# Editing an antibody Fv against a DUF3173 domain-containing protein

Target, a DUF3173 domain-containing protein from Bacillales: MRKITVEKTARILNDFNISFTEGAVKSLVQRQLLKTVPLEYEKRRNSKYNFAIPIKTLGDFLRDKGFTDDEIKNALPYGVEI

Starting Fv, with the heavy chain (HC) and light chain (LC) each numbered sequentially: VH: EVQLQESGPSLVKPSQTLSLTCSVTGDSVTDYAWSWIRKFPGNKLEYMGYIDEDGGTHYHPSLKSRISITRDTSKNQHYLQLSSVTTEDTATYYCANRFGNYWGEGTLVTVSA VL: DIVLTQSPATLSVTPGDSVSLSCRASQSVSTLLHWYQQKSHESPRLLIKYTKRLQSGIPSRFSGSGSGTDFTLSINSVETEDFGMYFCQQVRRRHRTFGGGTKLEIK

The predicted pose of the binder on its target:
Amino acid sequence: MRKITVEKTARILNDFNISFTEGAVKSLVQRQLLKTVPLEYEKRRNSKYNFAIPIKTLGDFLRDKGFTDDEIKNALPYGVEI
Amino acid sequence: EVQLQESGPSLVKPSQTLSLTCSVTGDSVTDYAWSWIRKFPGNKLEYMGYIDEDGGTHYHPSLKSRISITRDTSKNQHYLQLSSVTTEDTATYYCANRFGNYWGEGTLVTVSA
Amino acid sequence: DIVLTQSPATLSVTPGDSVSLSCRASQSVSTLLHWYQQKSHESPRLLIKYTKRLQSGIPSRFSGSGSGTDFTLSINSVETEDFGMYFCQQVRRRHRTFGGGTKLEIK
Repeated sequence: MRKITVEKTARILNDFNISFTEGAVKSLVQRQLLKTVPLEYEKRRNSKYNFAIPIKTLGDFLRDKGFTDDEIKNALPYGVEI
Repeated sequence: EVQLQESGPSLVKPSQTLSLTCSVTGDSVTDYAWSWIRKFPGNKLEYMGYIDEDGGTHYHPSLKSRISITRDTSKNQHYLQLSSVTTEDTATYYCANRFGNYWGEGTLVTVSA
Repeated sequence: DIVLTQSPATLSVTPGDSVSLSCRASQSVSTLLHWYQQKSHESPRLLIKYTKRLQSGIPSRFSGSGSGTDFTLSINSVETEDFGMYFCQQVRRRHRTFGGGTKLEIK
């Protein structure tokens, strides 16, 4: 399952002018607007959090905000499919 | 807040290798794809290439034989090397993120004998 | 390569005028086109992503439209801080390209 850290999620949402902070991402998670999965121990040196957002979940969230598949794909890390 | 700063020599002799550093603060170098762009005299912009979040690189075809973009995650820096420079490589060099929201101040590099 | 042709090359206006800047692509880029402003001695500043999505901190007098090969940046009631260079950039291909620019200058 491909997933993205809370930190990188915040950067992507900022790029779309949806939210600007990691705290805003955490709020979306707490409100169940973004689902999460565990983040593996060996990858946590790149993140402050023990959970991550699946790429499909982030794509669906952006699609609901009216972004096209081309725009979403362009904004994600290279090599990631939605 | 993400900040970018280019550093390196302002004068390089023909046939030498141009080496520039981009220092990133306020975010990790692995959080974005990082780009190098240059602006020639006459206000023409050229997208030189980028290094992606996984360390993969993609270069302008005309530069492919001479360019290298690398990074050092422990120093939170990424680098441009352009070999075998000529006076036609005289330009202002910028580092930026892939989306273009964050740019360095730019550094003028003159290639002159 | 996708070639971007910007017109006009220079546009002379009085503050308060409304203007449109054109960017035409040699092949379709869908909506994957960005607009930048660059003033003298400054770095480029991203104005608009993906044809029409205004960036944070950019005044609402800027707007973008178009799709495919024909794109327009519009400035409603130009202000003195708006003078400078404007560039379009296609992001459809990994080998990204910029247009040649339009200079917006005071009449």

Every structure and outcome here is a computational prediction, not a laboratory measurement.

1. The edit is V to T at LC position 91, in CDR-L3. By the model's reckoning, this variant binds more strongly than the starting design, and it becomes the parent. Valine hydrogen-bonds to target N74 only through its backbone. Threonine keeps that bond and adds one from its side chain, so the likely benefit is a hydroxyl that suits the asparagine amide with almost no change in shape.

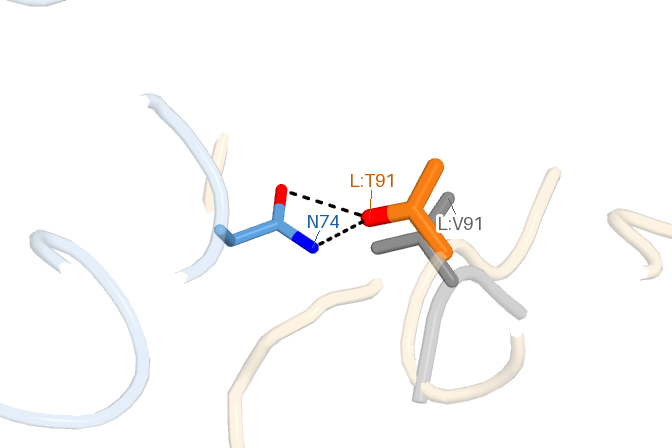
V to T at LC position 91 beside target N74, with the old side chain gray, the new one orange and target residues blue. These views use one predicted model apiece and draw its polar contacts as dashes; a bond that most other predictions lack is treated as absent in the text.

2. The edit is L to P at LC position 32, in CDR-L1. Predicted affinity stands far below the parent's. Leucine lies against target E71 and N74, whereas the proline variant cannot be placed reliably on the target. Proline has less reach and restricts the backbone, so it may both remove packing and distort the loop.

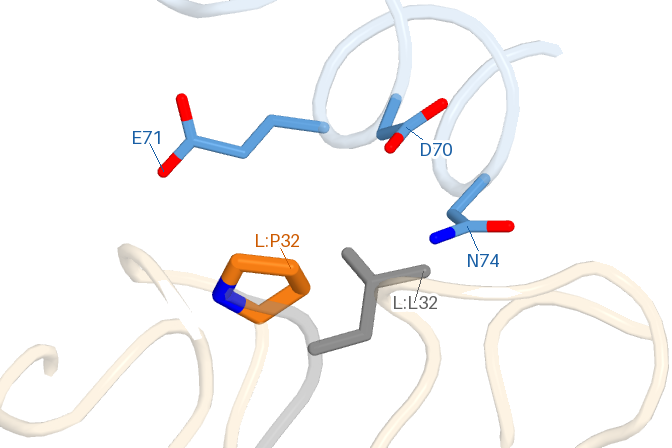
L to P at LC position 32, with target D70, E71 and N74.

3. The edits are F to K at HC position 99, in CDR-H3, and T to N at LC position 91. Together they seem, in the model, to diminish affinity sharply. The phenylalanine covers target R11, D15 and A75, and the threonine bonds to target N74, but the variant has no dependable binding mode. Lysine brings positive charge near R11 and asparagine reshapes a hydrogen-bonding site; either could be responsible.

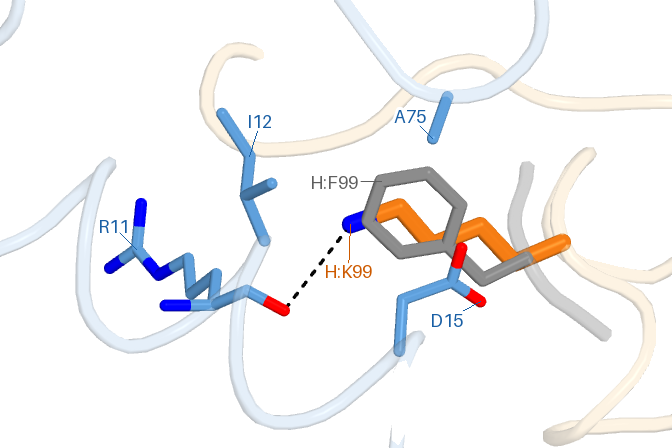
F to K at HC position 99, with target R11, I12, D15 and A75.

4. The edit is R to M at LC position 94, in CDR-L3. For this binder, it is predicted to hinder binding. Both side chains rest against target Y78. Elsewhere, HC R98 comes off that ring while HC H58 moves onto it. These exchanges do not clearly explain the result, though arginine's positive charge may suit the aromatic ring better.

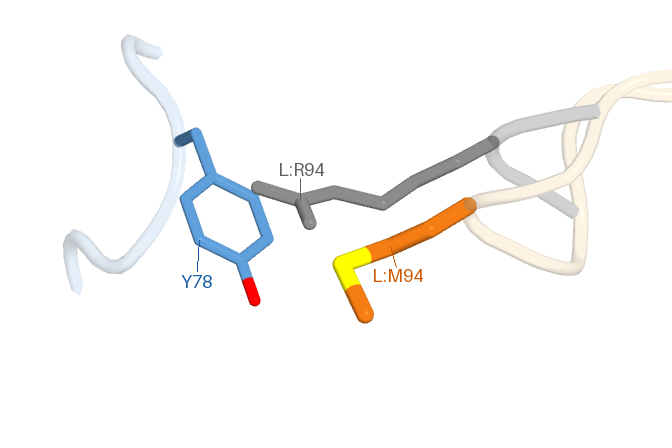
R to M at LC position 94, with target Y78.

5. The edits are T to I at LC position 31 and R to I at LC position 96. The model makes this variant a much weaker binder than the parent. LC T31 hydrogen-bonds to target E71, LC R96 only grazes target Y78, and the variant finds no convincing placement. Isoleucine cannot bond to a carboxylate, which suggests one cause, but the arginine's loss may matter too.

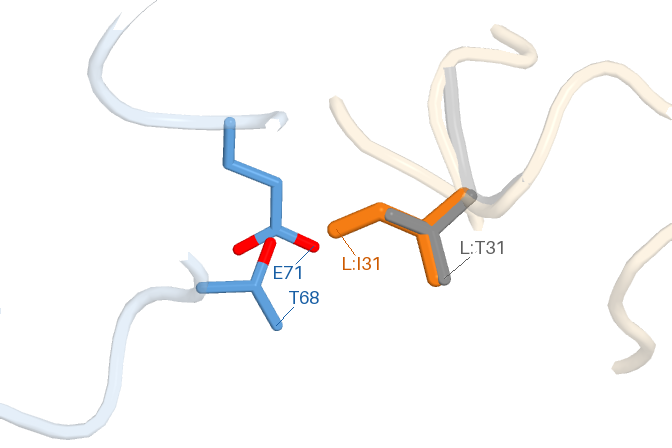
T to I at LC position 31, overlaid on the parent's pose, with target T68 and E71.

6. The edits are D to H at HC position 31, in CDR-H1, and F to M at HC position 99. Computed affinity stands above the parent's, and both edits are carried forward. Histidine settles against target R11, which aspartate hardly reached. Methionine gives up R11 but keeps target D15 and A75. Meanwhile HC D52 gains packing on target P77 and a bond to the backbone of target Y78. A ring beside the arginine and a flexible hydrophobe over the alanine plausibly fit well, but their contributions cannot be separated.

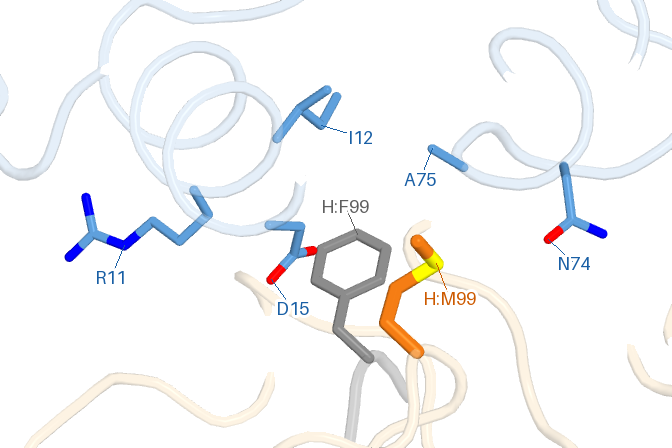
F to M at HC position 99, with target R11, I12, D15, N74 and A75.

7. The edits are E to D at HC position 53, in CDR-H2, and R to H at LC position 53, in CDR-L2. The pair appears to reduce modelled affinity. The aspartate gains a salt bridge to target K8. The histidine still touches target F67, but loses arginine's salt bridge to target E71 and its bond to the backbone of target G66. HC H31 and HC D52 also lose contacts, and the new bridge apparently cannot compensate.

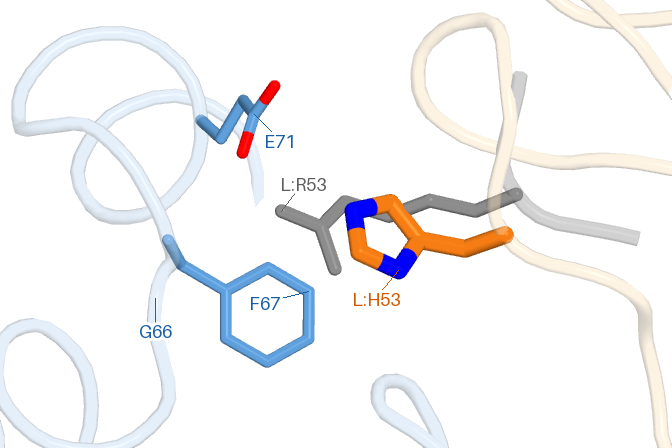
R to H at LC position 53, with target G66, F67 and E71.

8. The edits are D to S at HC position 52 and, again, R to H at LC position 53. This combination is expected to hinder binding severely. Histidine sheds the same polar contacts as before. Serine touches target Y78 but loses aspartate's bond to its backbone and the packing on target P77. The larger drop than in variant 7 suggests that HC D52 matters, although the histidine is never tested alone.

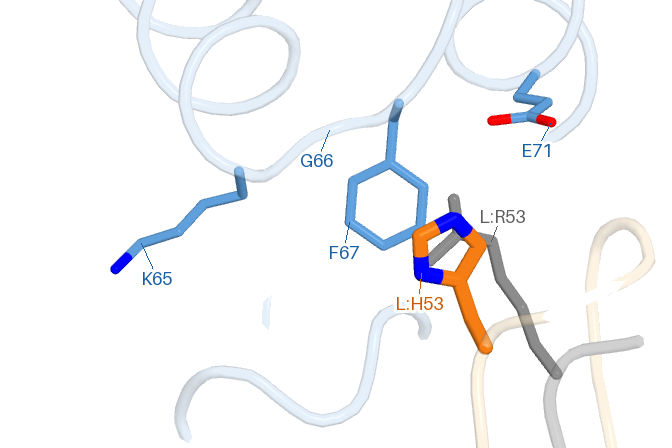
R to H at LC position 53, with target K65, G66, F67 and E71.

9. The edits are T to Y at LC position 31 and Q to R at LC position 55. By the model's reckoning, the variant is far weaker than the parent. Arginine bonds to target N17 and the backbone of target N14, where glutamine made little contact. Tyrosine, however, loses threonine's bond to target E71 and finds no lasting partner, and LC Y50 loses its bond to target N74. As in variant 5, a small hydroxyl beside E71 may be what is missing.

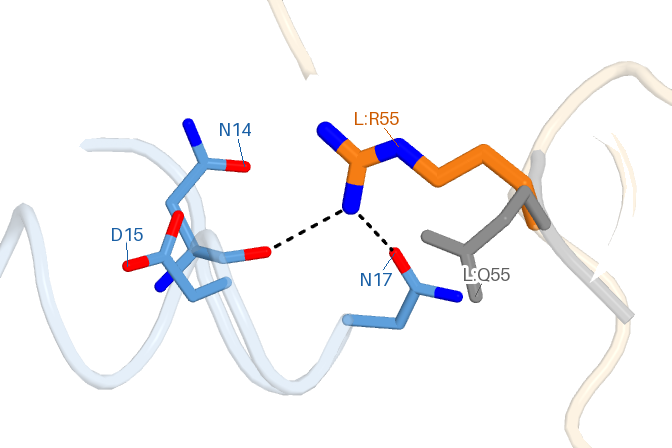
Q to R at LC position 55, with target N14, D15 and N17.

10. The edits are R to W at LC position 53 and T to S at LC position 91. Predicted affinity falls well below the parent's, by a large margin. Serine preserves threonine's bonds to target N74. Tryptophan keeps the packing on target F67 but, like histidine, misses target G66 and E71. That makes the arginine's loss the likelier cause, though removing threonine's methyl could contribute.

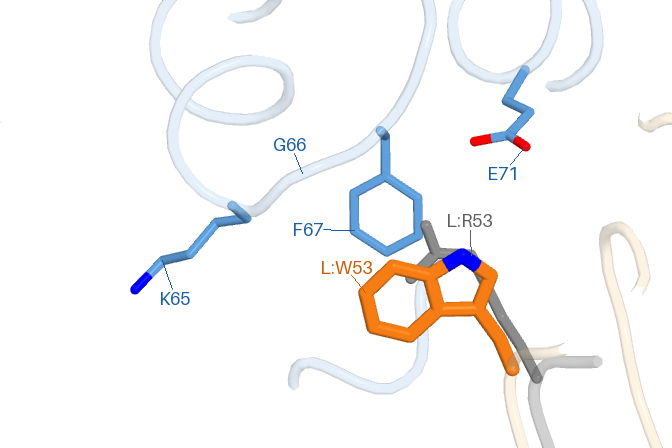
R to W at LC position 53, with target K65, G66, F67 and E71.

11. The edits are T to A at HC position 30 and R to Y at LC position 92. In the model they enhance affinity, and this variant becomes the parent. Before and after, the HC residue only skims target K8 and the LC residue only skims target D70. LC R96 gains a hydrogen bond to target N74, while LC T91 loses its backbone bond there. The direct contacts do not explain the gain, which may reflect how the loops settle.

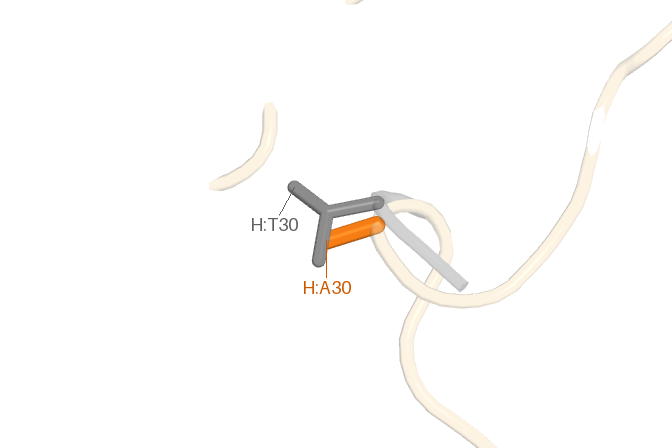
T to A at HC position 30, with no target residue close enough to be drawn.

12. The edit is L to I at LC position 32. The prediction is that it hinders binding. Both isomers lie against target D70, E71 and N74. Despite some new contacts nearby, LC R96 loses its bond to N74 and HC R98 its bond to the backbone of target L76. Isoleucine branches closer to the backbone and may nudge its neighbors; with the proline result, this suggests a position sensitive to shape.

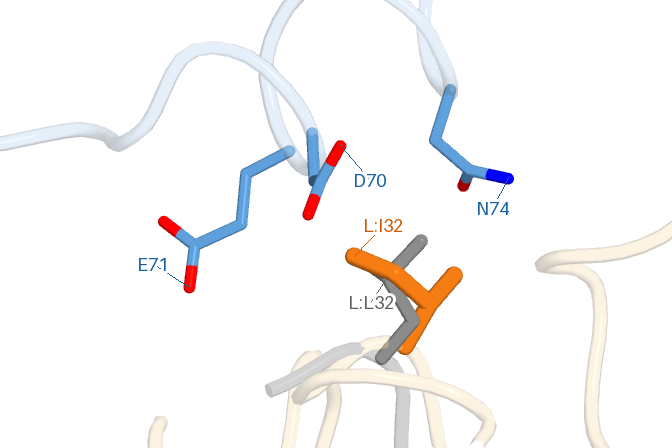
L to I at LC position 32, with target D70, E71 and N74.

13. The edits are H to E at HC position 31 and Y to V at HC position 32. The model rates this variant a much weaker binder than the parent. The parent's histidine lies against target E7 and R11 and hydrogen-bonds to R11; glutamate merely brushes target K8. Valine still touches R11, with less surface than tyrosine offers. Two rings beside the arginine seem preferable to an added acid, which E7 may also repel.

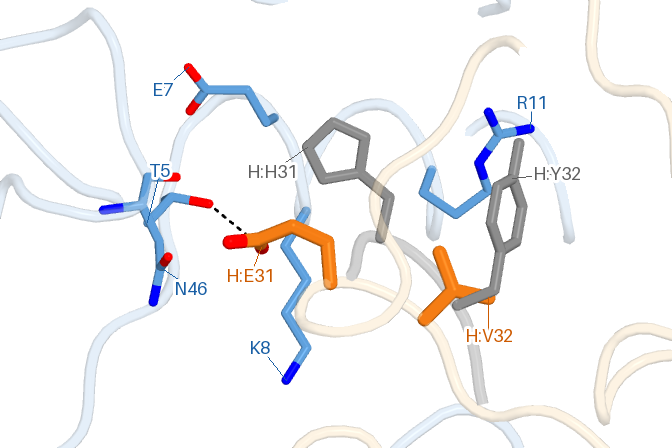
H to E at HC position 31 and Y to V at HC position 32, with target E7, K8 and R11 among the residues drawn.

14. The edits are D to I at HC position 52 and T to I at LC position 91. Computed affinity stands far below the parent's. The HC isoleucine touches target Y78 but loses the bond to its backbone and the contact with target P77. The LC isoleucine touches target N74 without bonding to it. Both trade a hydrogen bond for nonpolar contact, probably leaving polar groups on the target unsatisfied.

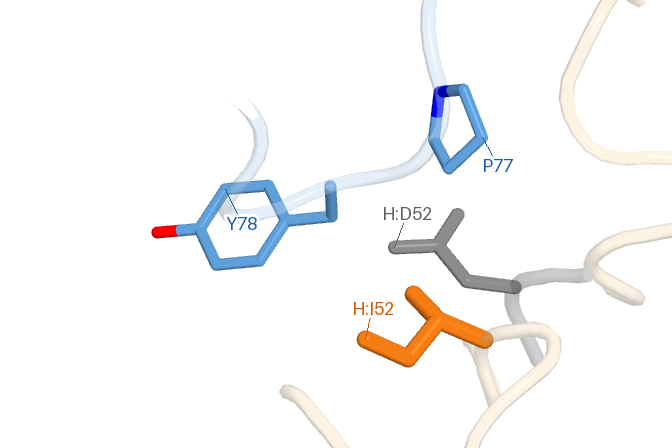
D to I at HC position 52, with target P77 and Y78.

15. The edit is Y to H at HC position 32. It seems to diminish predicted affinity. Histidine rests on target R11 as tyrosine does, but neighboring HC H31 loses both its packing and its hydrogen bond there. The larger ring may hold the arginine where HC H31 can reach it, which would also fit the valine result.

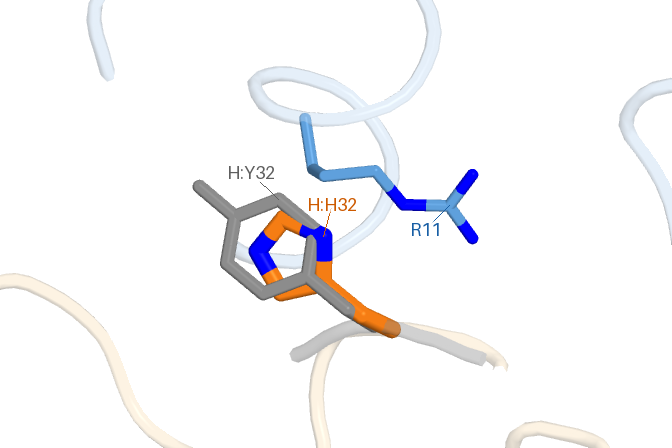
Y to H at HC position 32, with target R11.

16. The edits are D to E at HC position 54 and R to W at LC position 94. For this binder, the pair is modelled as hindering binding. Aspartate scarcely reaches target P77, whereas the longer glutamate lies against target Y78 and bonds to it. Tryptophan loses arginine's contact with Y78, HC D52 lets go of P77 and Y78, and HC R98 loses its bond to the backbone of target L76. One new attachment apparently comes at the cost of established ones.

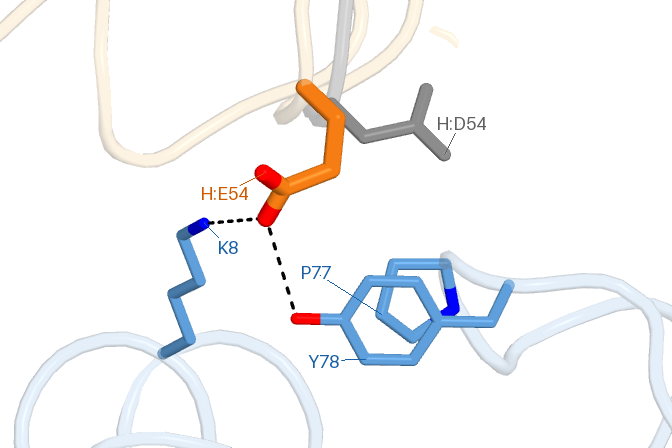
D to E at HC position 54, with target K8, P77 and Y78.

The best design is variant 11, with a confidently modelled interface and predicted binding far stronger than at the start. It carries T to A at position 30, D to H at 31 and F to M at 99 on HC, and V to T at 91 and R to Y at 92 on LC.

Final sequence: VH: EVQLQESGPSLVKPSQTLSLTCSVTGDSVAHYAWSWIRKFPGNKLEYMGYIDEDGGTHYHPSLKSRISITRDTSKNQHYLQLSSVTTEDTATYYCANRMGNYWGEGTLVTVSA VL: DIVLTQSPATLSVTPGDSVSLSCRASQSVSTLLHWYQQKSHESPRLLIKYTKRLQSGIPSRFSGSGSGTDFTLSINSVETEDFGMYFCQQTYRRHRTFGGGTKLEIK

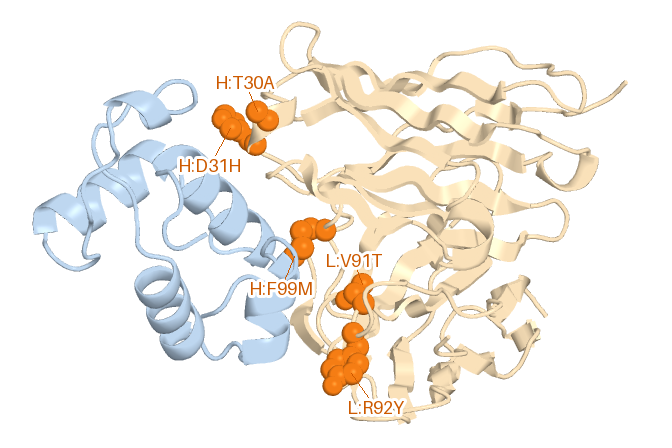
The final complex, with the target pale blue, the binder pale orange and side chains that differ from the start as orange spheres.

The predictions favor a binder that surrounds the target's D70, E71 and N74 with hydrogen-bonding groups: small hydroxyls at LC S30, T31 and T91, together with LC Y50 and R96. Leucine at LC 32 supplies the packing. Arginine is favored at LC 53, where it spans target F67 and the backbone of target G66.

At target R11, the predictions favor the rings of HC H31 and Y32 alongside a salt bridge from HC D27, with the flexible, hydrophobic HC M99 over target D15 and A75. The target backbone from N74 to Y78 takes hydrogen bonds from HC R98 and D52, while LC R94 lies against the Y78 ring.

The predictions disfavor replacing these polar partners with hydrophobic or bulky side chains, reshaping LC 32, shrinking HC Y32, and adding peripheral contacts at the expense of central ones. Single edits test only LC 32, 91 and 94 and HC 32; the other preferences are inferred from paired edits or from contacts alone.